# Tuning an antibody against an archaeal DUF4258 protein

The target is a DUF4258 domain-containing protein from a Candidatus Woesearchaeota archaeon, possibly a single domain of it: MIEISVHARVAMSEDGISEEEINMCLERGELEIKQLVQEEMRYGKQLEFKDKTIMVIYTYRKEGTRVITAYLIRRKKWQQNK

The starting binder is an antibody Fv: VH: QVQLQESGPGLVKPSETLSLTCTVSGGSISDKNYLWGWIRQPPGKGLEWIGSINYKGNTYYNPSLKSRVTISVDTSKNQFSLKMNSMTAADTAVYYCARSRLDYDSDIGIFSYGYIDYWGQGTLVTVSS VL: QSALTQPPSVSGAPGQRVAISCTGSSANIGYNRDVHWYQQLPRTAPKLLIYGDKPRHSGVPDRFSGSQSGTSASLVITGLQPEDEADYFCQSDGSPPMGLVFGTGTKVTVL

Predicted starting complex, target first:
Amino acid sequence: MIEISVHARVAMSEDGISEEEINMCLERGELEIKQLVQEEMRYGKQLEFKDKTIMVIYTYRKEGTRVITAYLIRRKKWQQNK
Amino acid sequence: QVQLQESGPGLVKPSETLSLTCTVSGGSISDKNYLWGWIRQPPGKGLEWIGSINYKGNTYYNPSLKSRVTISVDTSKNQFSLKMNSMTAADTAVYYCARSRLDYDSDIGIFSYGYIDYWGQGTLVTVSS
Amino acid sequence: QSALTQPPSVSGAPGQRVAISCTGSSANIGYNRDVHWYQQLPRTAPKLLIYGDKPRHSGVPDRFSGSQSGTSASLVITGLQPEDEADYFCQSDGSPPMGLVFGTGTKVTVL
């Protein structure tokens, strides 16, 4: 079961990330982050879509996966100015 | 007082691999509060983060360079190293090693990579045939 | 374009106040992140000047101060001195895994 925190829903609204995109990222995303935070393992999966790349930060709880937050990763146009 | 010193060749041929080592003195590379990183600066230009490593060997890379960069740590020698494959003239730069302080980011619920509190002196690497 | 935009140069006479802006781009970098500042004297490595909104690094004169709001930050130098002539870089953390993101750099000239 996937539970999306209140904090994550606010962040999703601010960055224009849908619940469907969260679910796709958790299913198909690449694991990029694994950190111990306050005695809890937190994970980050990244998934690239046509016009954006998202990161989903999540942890495991007794009842399943809890989404801590989600955000947009830098868009590709920044890479062109180097 | 922590000091960082880069060592390695100043000249690399095109398509070959750059290999640099940073030796840390006056502090321990095993300190969990820090990342150990590489930054480069083309002559007369800005700064670009290459990547960082923690004391356990977990690496973090600039996505634009990730495919050709490997950073490693040797805690027994108090050193960390950079390898960058397929060098071109565009990779000519001063290469710095650096210590960054990890910072907890409550907005994303994980540690961010923080800020750099110590820099090495830098070593110029020229890519030329 | 880089992740953080700075003016290429600013100038002032000794004793004057100069300000250097650092602006997040249209990308997601700069959201609620601390902005840090580095001074790079000619032919030397950068050194930490300010981290976050406070002058925390030892030995930095009180005439250097930082502030930030939204996706924008500013370094202010009051009482400009000849030795302040240097390049100044802002830096924030990109959203992981992006890592450290530097500004384009600003050359300060003392007239």

The site centres on target strands that present hydrophobic I33, V37, I57, Y71 and I73 alongside polar Q35 and charged E32 and R42. Helical residues such as H7 and D15 lie nearby. Heavy CDR-H3 and light CDR-L3 supply most of the starting contacts.

Binder residues are marked heavy or light, and unmarked residues belong to the target. Numbering is sequential along each chain. Every structure and outcome here is computed, and none comes from an experiment. Each variant is built on and compared with the incumbent, the best design so far.

## 1. Light Y31I

Light Y31, in CDR-L1, only grazes D15. What happens with isoleucine there?

Result: The modelled interface deteriorates sharply, and no reliable pose emerges. So faint a contact does not explain this, though the ring may support its own loop.

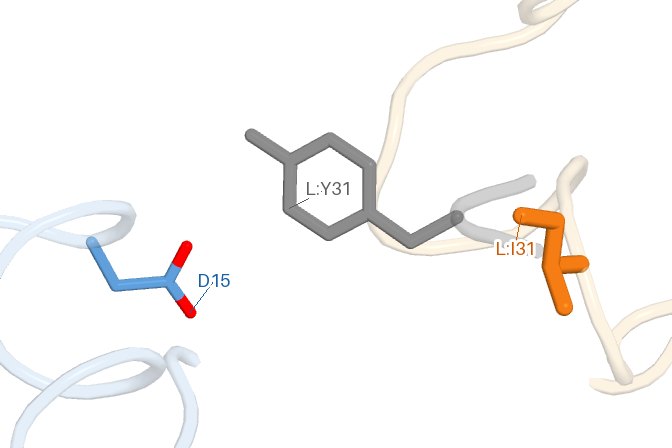
Light Y31I is laid onto the earlier pose near D15, with the old side chain gray, the new one orange and the target blue. Only one of the repeated predictions is pictured each time, with dashes for its possible hydrogen bonds; only those that persist from model to model count as bonds in the text.

## 2. Heavy G109L, heavy I110L, light M98Y

In CDR-H3, heavy G109 hydrogen-bonds through its backbone to R42, and heavy I110 nestles among I33, Q35, R42 and I57. Light M98, in CDR-L3, touches I73 and R74. How do two leucines and a tyrosine fare?

Result: The modelled interface deteriorates severely. The binder has no dependable placement, and this variant cannot separate the substitutions.

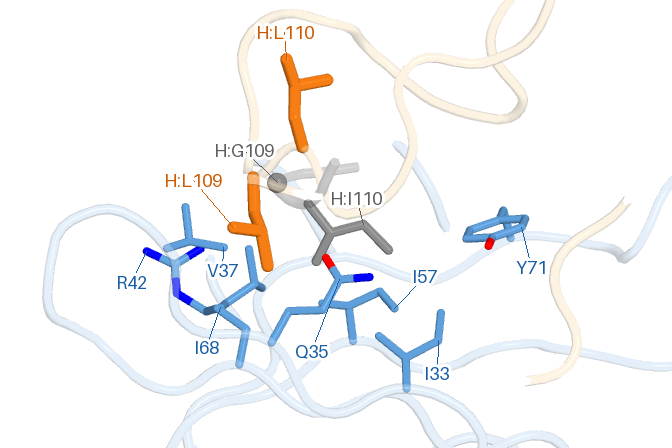
Heavy G109L and I110L appear with target residues including I33, Q35, R42 and I57.

## 3. Light G30R, light S95L, light M98Y

Light G30, in CDR-L1, has no lasting target contact. In CDR-L3, light S95 rests on Y71 and light M98 on I73 and R74. What do larger side chains do here?

Result: The modelled interface improves, and this variant becomes the incumbent. Light R30 forms a salt bridge with D15, light L95 lies against Y71, and light Y98 touches I73 while hydrogen-bonding to its backbone. The pose shifts, and light P96 meets I33. Charge pairing and better hydrophobic cover plausibly help, although no substitution is isolated.

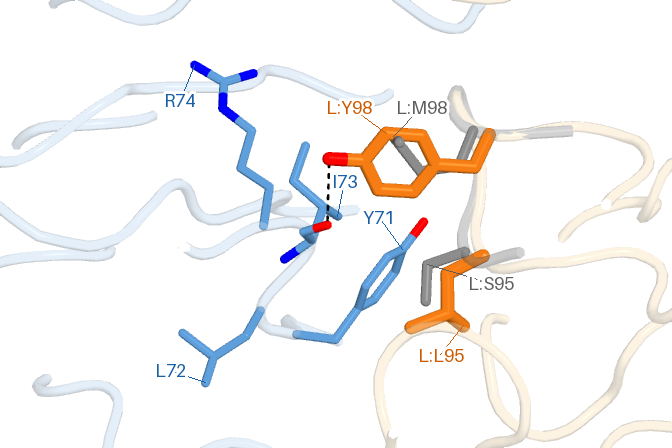
Light S95L and M98Y are shown beside Y71, L72, I73 and R74.

## 4. Heavy S106E, heavy I110L, light D34E

Heavy S106, in CDR-H3, brushes H7, and heavy I110 now contacts I33, Q35 and I57. Light D34, in CDR-L1, has no regular target partner. What follows from two glutamates and a leucine?

Result: The modelled interface deteriorates. Neither glutamate gains a partner, while heavy L110 keeps the old contacts and adds R42. In a shifted pose, heavy Y104 hydrogen-bonds to R42, but framework residue heavy K66 loses its salt bridge with E32. That loss may outweigh the gains.

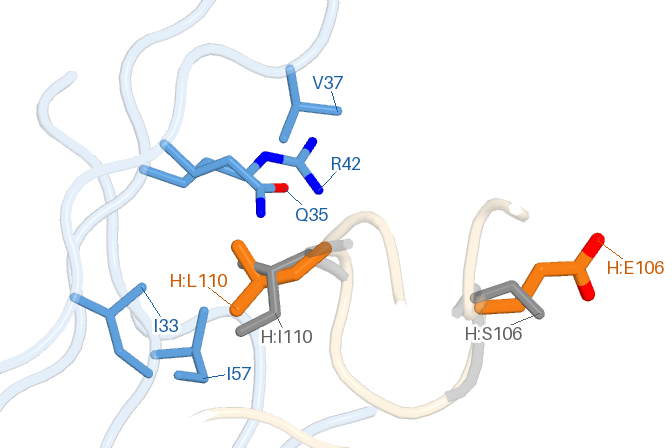
Heavy S106E and I110L are drawn with I33, Q35, V37, R42 and I57.

## 5. Heavy G109L

Heavy G109 bonds to R42 through its backbone. What does adding a leucine side chain do?

Result: A large deterioration of the modelled interface follows, with no trustworthy pose. Glycine probably permits a close approach or backbone turn that leucine cannot.

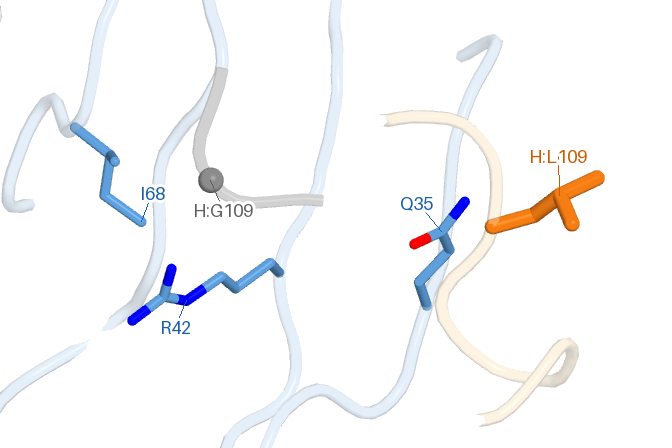
Heavy G109L is overlaid on the earlier pose near Q35, R42 and I68.

## 6. Heavy I110V

Heavy I110 sits against I33, Q35 and I57. How does valine, one carbon smaller, compare?

Result: The modelled interface deteriorates. The pose moves, and valine keeps Q35 and I57 but loses I33. Isoleucine's extra reach seems to fill this hydrophobic patch better.

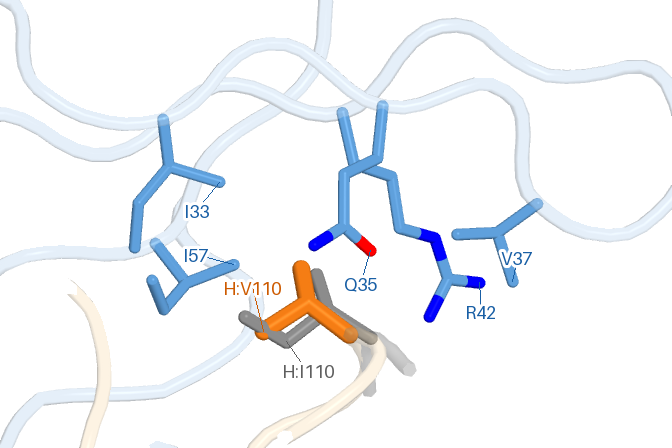
Heavy I110V is shown among I33, Q35, V37, R42 and I57.

## 7. Heavy F111S

Heavy F111, in CDR-H3, covers Q35 and V37 and makes a backbone hydrogen bond to Q35. What if it becomes serine?

Result: The modelled interface deteriorates greatly, leaving the pose uncertain. A small polar side chain probably cannot replace the ring's broad contact with the strand.

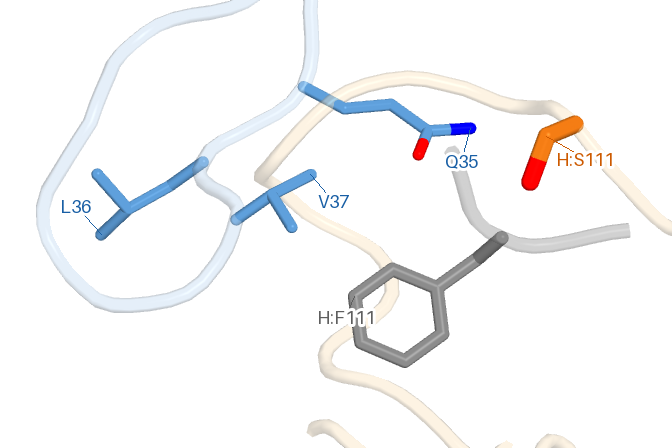
Heavy F111S is placed on the earlier pose beside Q35, L36 and V37.

## 8. Heavy Y60S, heavy S106G, light L95S

Heavy Y60, in CDR-H2, skims K34 and Q35, heavy S106 brushes H7, and light L95 leans on Y71. What comes of shrinking them all?

Result: The modelled interface deteriorates steeply. Heavy G106 still grazes H7, but neither new serine holds a target contact. Lost cover on Y71 may contribute, as may the missing heavy-chain ring.

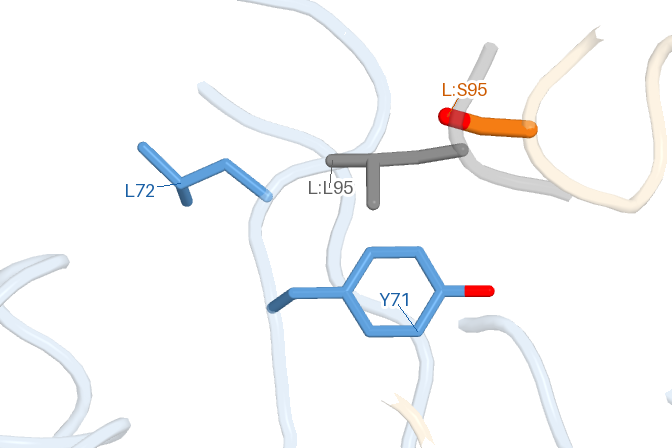
Light L95S appears with Y71 and L72.

## 9. Heavy Y60S, heavy F111T, light N28W

Heavy Y60 skims K34 and Q35, heavy F111 engages Q35 and V37, and light N28, in CDR-L1, has no persistent contact. What happens when the heavy rings go and a light ring arrives?

Result: The modelled interface deteriorates badly, with no settled pose. Losing heavy F111 is a likely cause given variant 7, though the other substitutions may contribute.

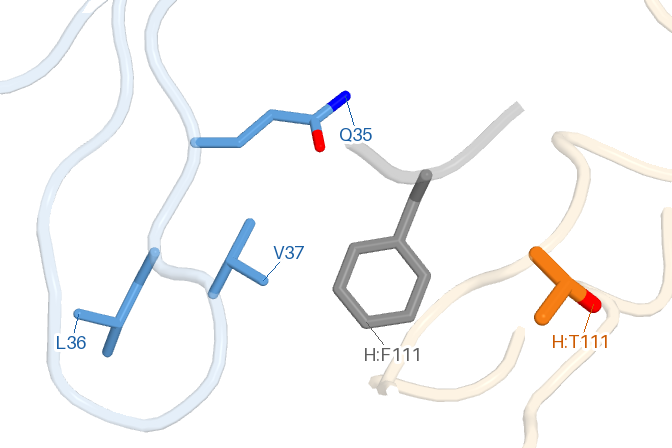
Heavy F111T is superimposed on the earlier pose near Q35, L36 and V37.

## 10. Heavy F111L, light N28L, light P97T

Heavy F111 covers Q35 and V37, light N28 lacks a steady partner, and light P97, in CDR-L3, meets M55 and I73. How do two leucines and a threonine compare?

Result: The modelled interface deteriorates sharply, and placement is unreliable. Hydrophobicity alone may not suffice at heavy 111, or removing proline may loosen CDR-L3.

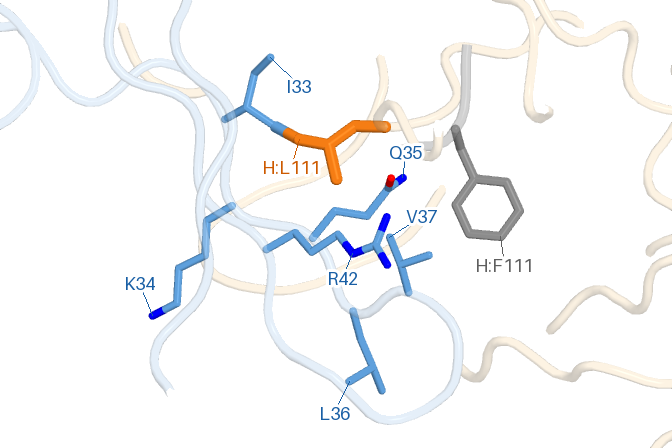
Heavy F111L is drawn with I33 through V37 and R42.

## 11. Heavy Y104M, heavy G109K, light Y31F

Heavy Y104, in CDR-H3, rests on V37, heavy G109 bonds to R42, and light Y31 currently has no stable contact. What do methionine, lysine and phenylalanine bring?

Result: The modelled interface deteriorates severely, without a credible pose. Lysine could crowd the glycine's position and repel R42, but its effect is not isolated.

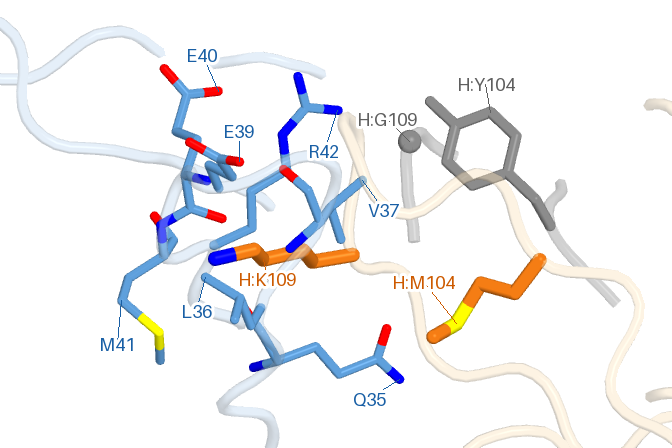
Heavy Y104M and G109K are laid onto the earlier pose with target residues including V37, E40 and R42.

## 12. Heavy G109L, heavy I110L, light Y31T

Heavy G109 bonds to R42, heavy I110 touches I33, Q35 and I57, and light Y31 remains unengaged. How do adjacent leucines behave alongside a light-chain threonine?

Result: No clear pose forms, and the modelled interface deteriorates greatly. Heavy G109L could account for this, since it does the same alone.

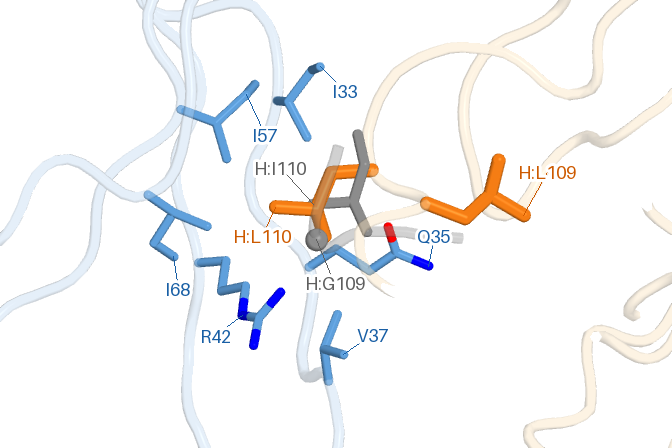
Heavy G109L and I110L appear near I33, Q35, V37, R42, I57 and I68.

## 13. Heavy F111Y, light I29V, light D53N

Heavy F111 lies over Q35 and V37. Neither light I29, in CDR-L1, nor light D53, in CDR-L2, consistently touches the target. What do these substitutions change?

Result: The modelled interface improves, and all three pass into the new incumbent. Heavy Y111 retains V37 and the backbone bond to Q35, though it and heavy I110 stop packing against Q35. An aromatic ring appears to suit the position, but the contacts do not explain the gain.

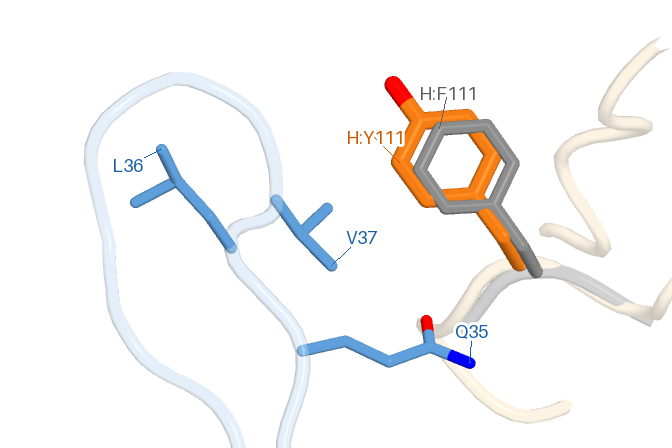
Heavy F111Y is shown beside Q35, L36 and V37.

## 14. Heavy Y111N, light Y31W, light P97D

Heavy Y111 bonds to Q35 and covers V37. Light Y31 now rests on Y71, and light P97 on M55. How do asparagine, tryptophan and aspartate fare?

Result: The modelled interface deteriorates drastically, and the pose is unresolved. Ring loss at heavy 111, crowding at light 31 and a charge beside M55 are all possible causes.

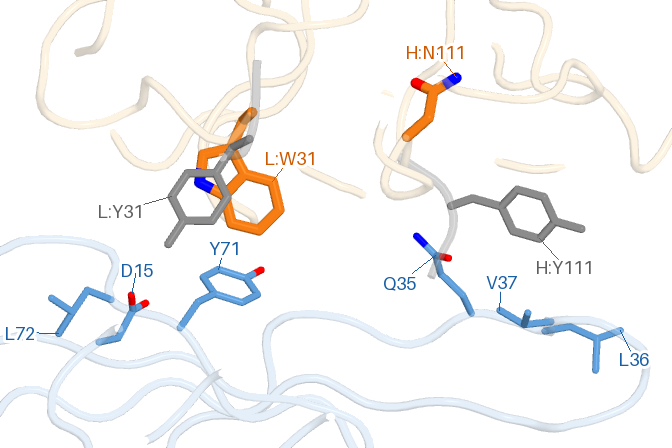
Light Y31W and heavy Y111N are overlaid on the earlier pose with target residues including D15, Q35, V37 and Y71.

## 15. Light G94E

Light G94, in CDR-L3, has no sustained target contact. What happens when it becomes glutamate?

Result: The modelled interface improves, making this variant the incumbent. Light E94 gains no steady contact itself, but light N28 now hydrogen-bonds to D15 and the backbone of L72. The effect is probably indirect, perhaps through repositioning of CDR-L1.

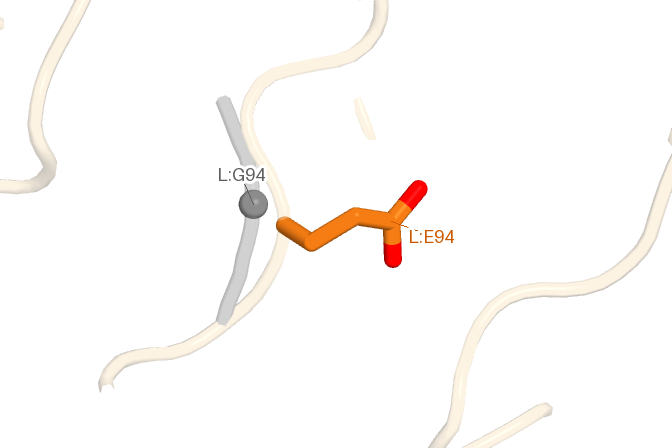
Light G94E is shown with no target residue close enough to draw.

## 16. Heavy G109L

Heavy G109 still makes its backbone bond to R42. How does leucine fare in the updated incumbent?

Result: The modelled interface deteriorates sharply, with no convincing pose. The apparent need for glycine persists despite the changes elsewhere.

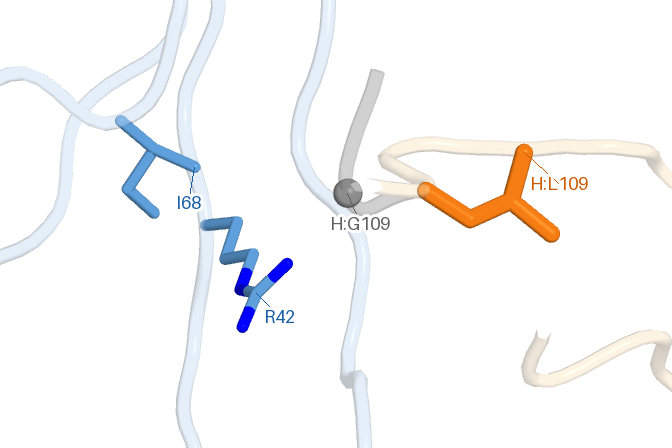
Heavy G109L appears with R42 and I68.

## What this target wants

Variant 15 is the best design overall, with a confidently predicted interface far better than the starting one. It carries heavy F111Y and light I29V, G30R, D53N, G94E, S95L and M98Y.

Its sequence is: VH: QVQLQESGPGLVKPSETLSLTCTVSGGSISDKNYLWGWIRQPPGKGLEWIGSINYKGNTYYNPSLKSRVTISVDTSKNQFSLKMNSMTAADTAVYYCARSRLDYDSDIGIYSYGYIDYWGQGTLVTVSS VL: QSALTQPPSVSGAPGQRVAISCTGSSANVRYNRDVHWYQQLPRTAPKLLIYGNKPRHSGVPDRFSGSQSGTSASLVITGLQPEDEADYFCQSDELPPYGLVFGTGTKVTVL

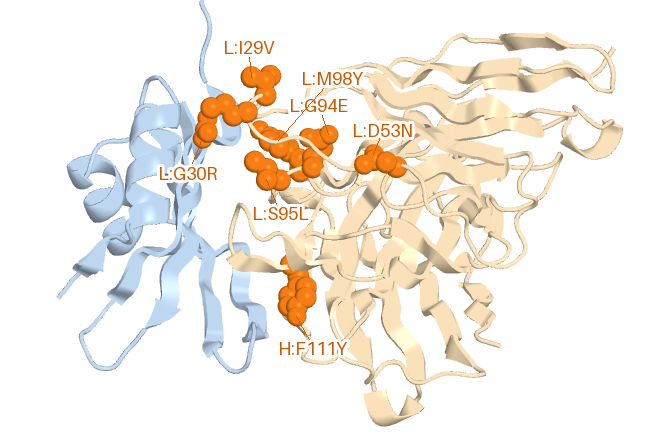
The final complex shows the target in pale blue, the binder in pale orange and the changed side chains as orange spheres.

The predictions favor a CDR-H3 that fits closely against the target strands. That means glycine at heavy 109 beside R42, isoleucine at heavy 110 reaching I33 and I57, and an aromatic ring at heavy 111 over Q35 and V37. Around this core, heavy Y60 bonds to the K34 backbone, and heavy K66 pairs with E30 and E32.

On the light chain, the favored design covers Y71 with light Y31 and L95, covers I73 with light P97 and Y98, and offers positive light R30 to acidic E14 and D15. Several of these choices are supported only in combination. Glutamate at light 94 helps as a single substitution, apparently without touching the target.

The predictions argue against bulk at heavy 109, a shorter side chain at heavy 110, ring removal at heavy 111 and isoleucine at light 31. Even a position with little direct contact can shape the modelled interface.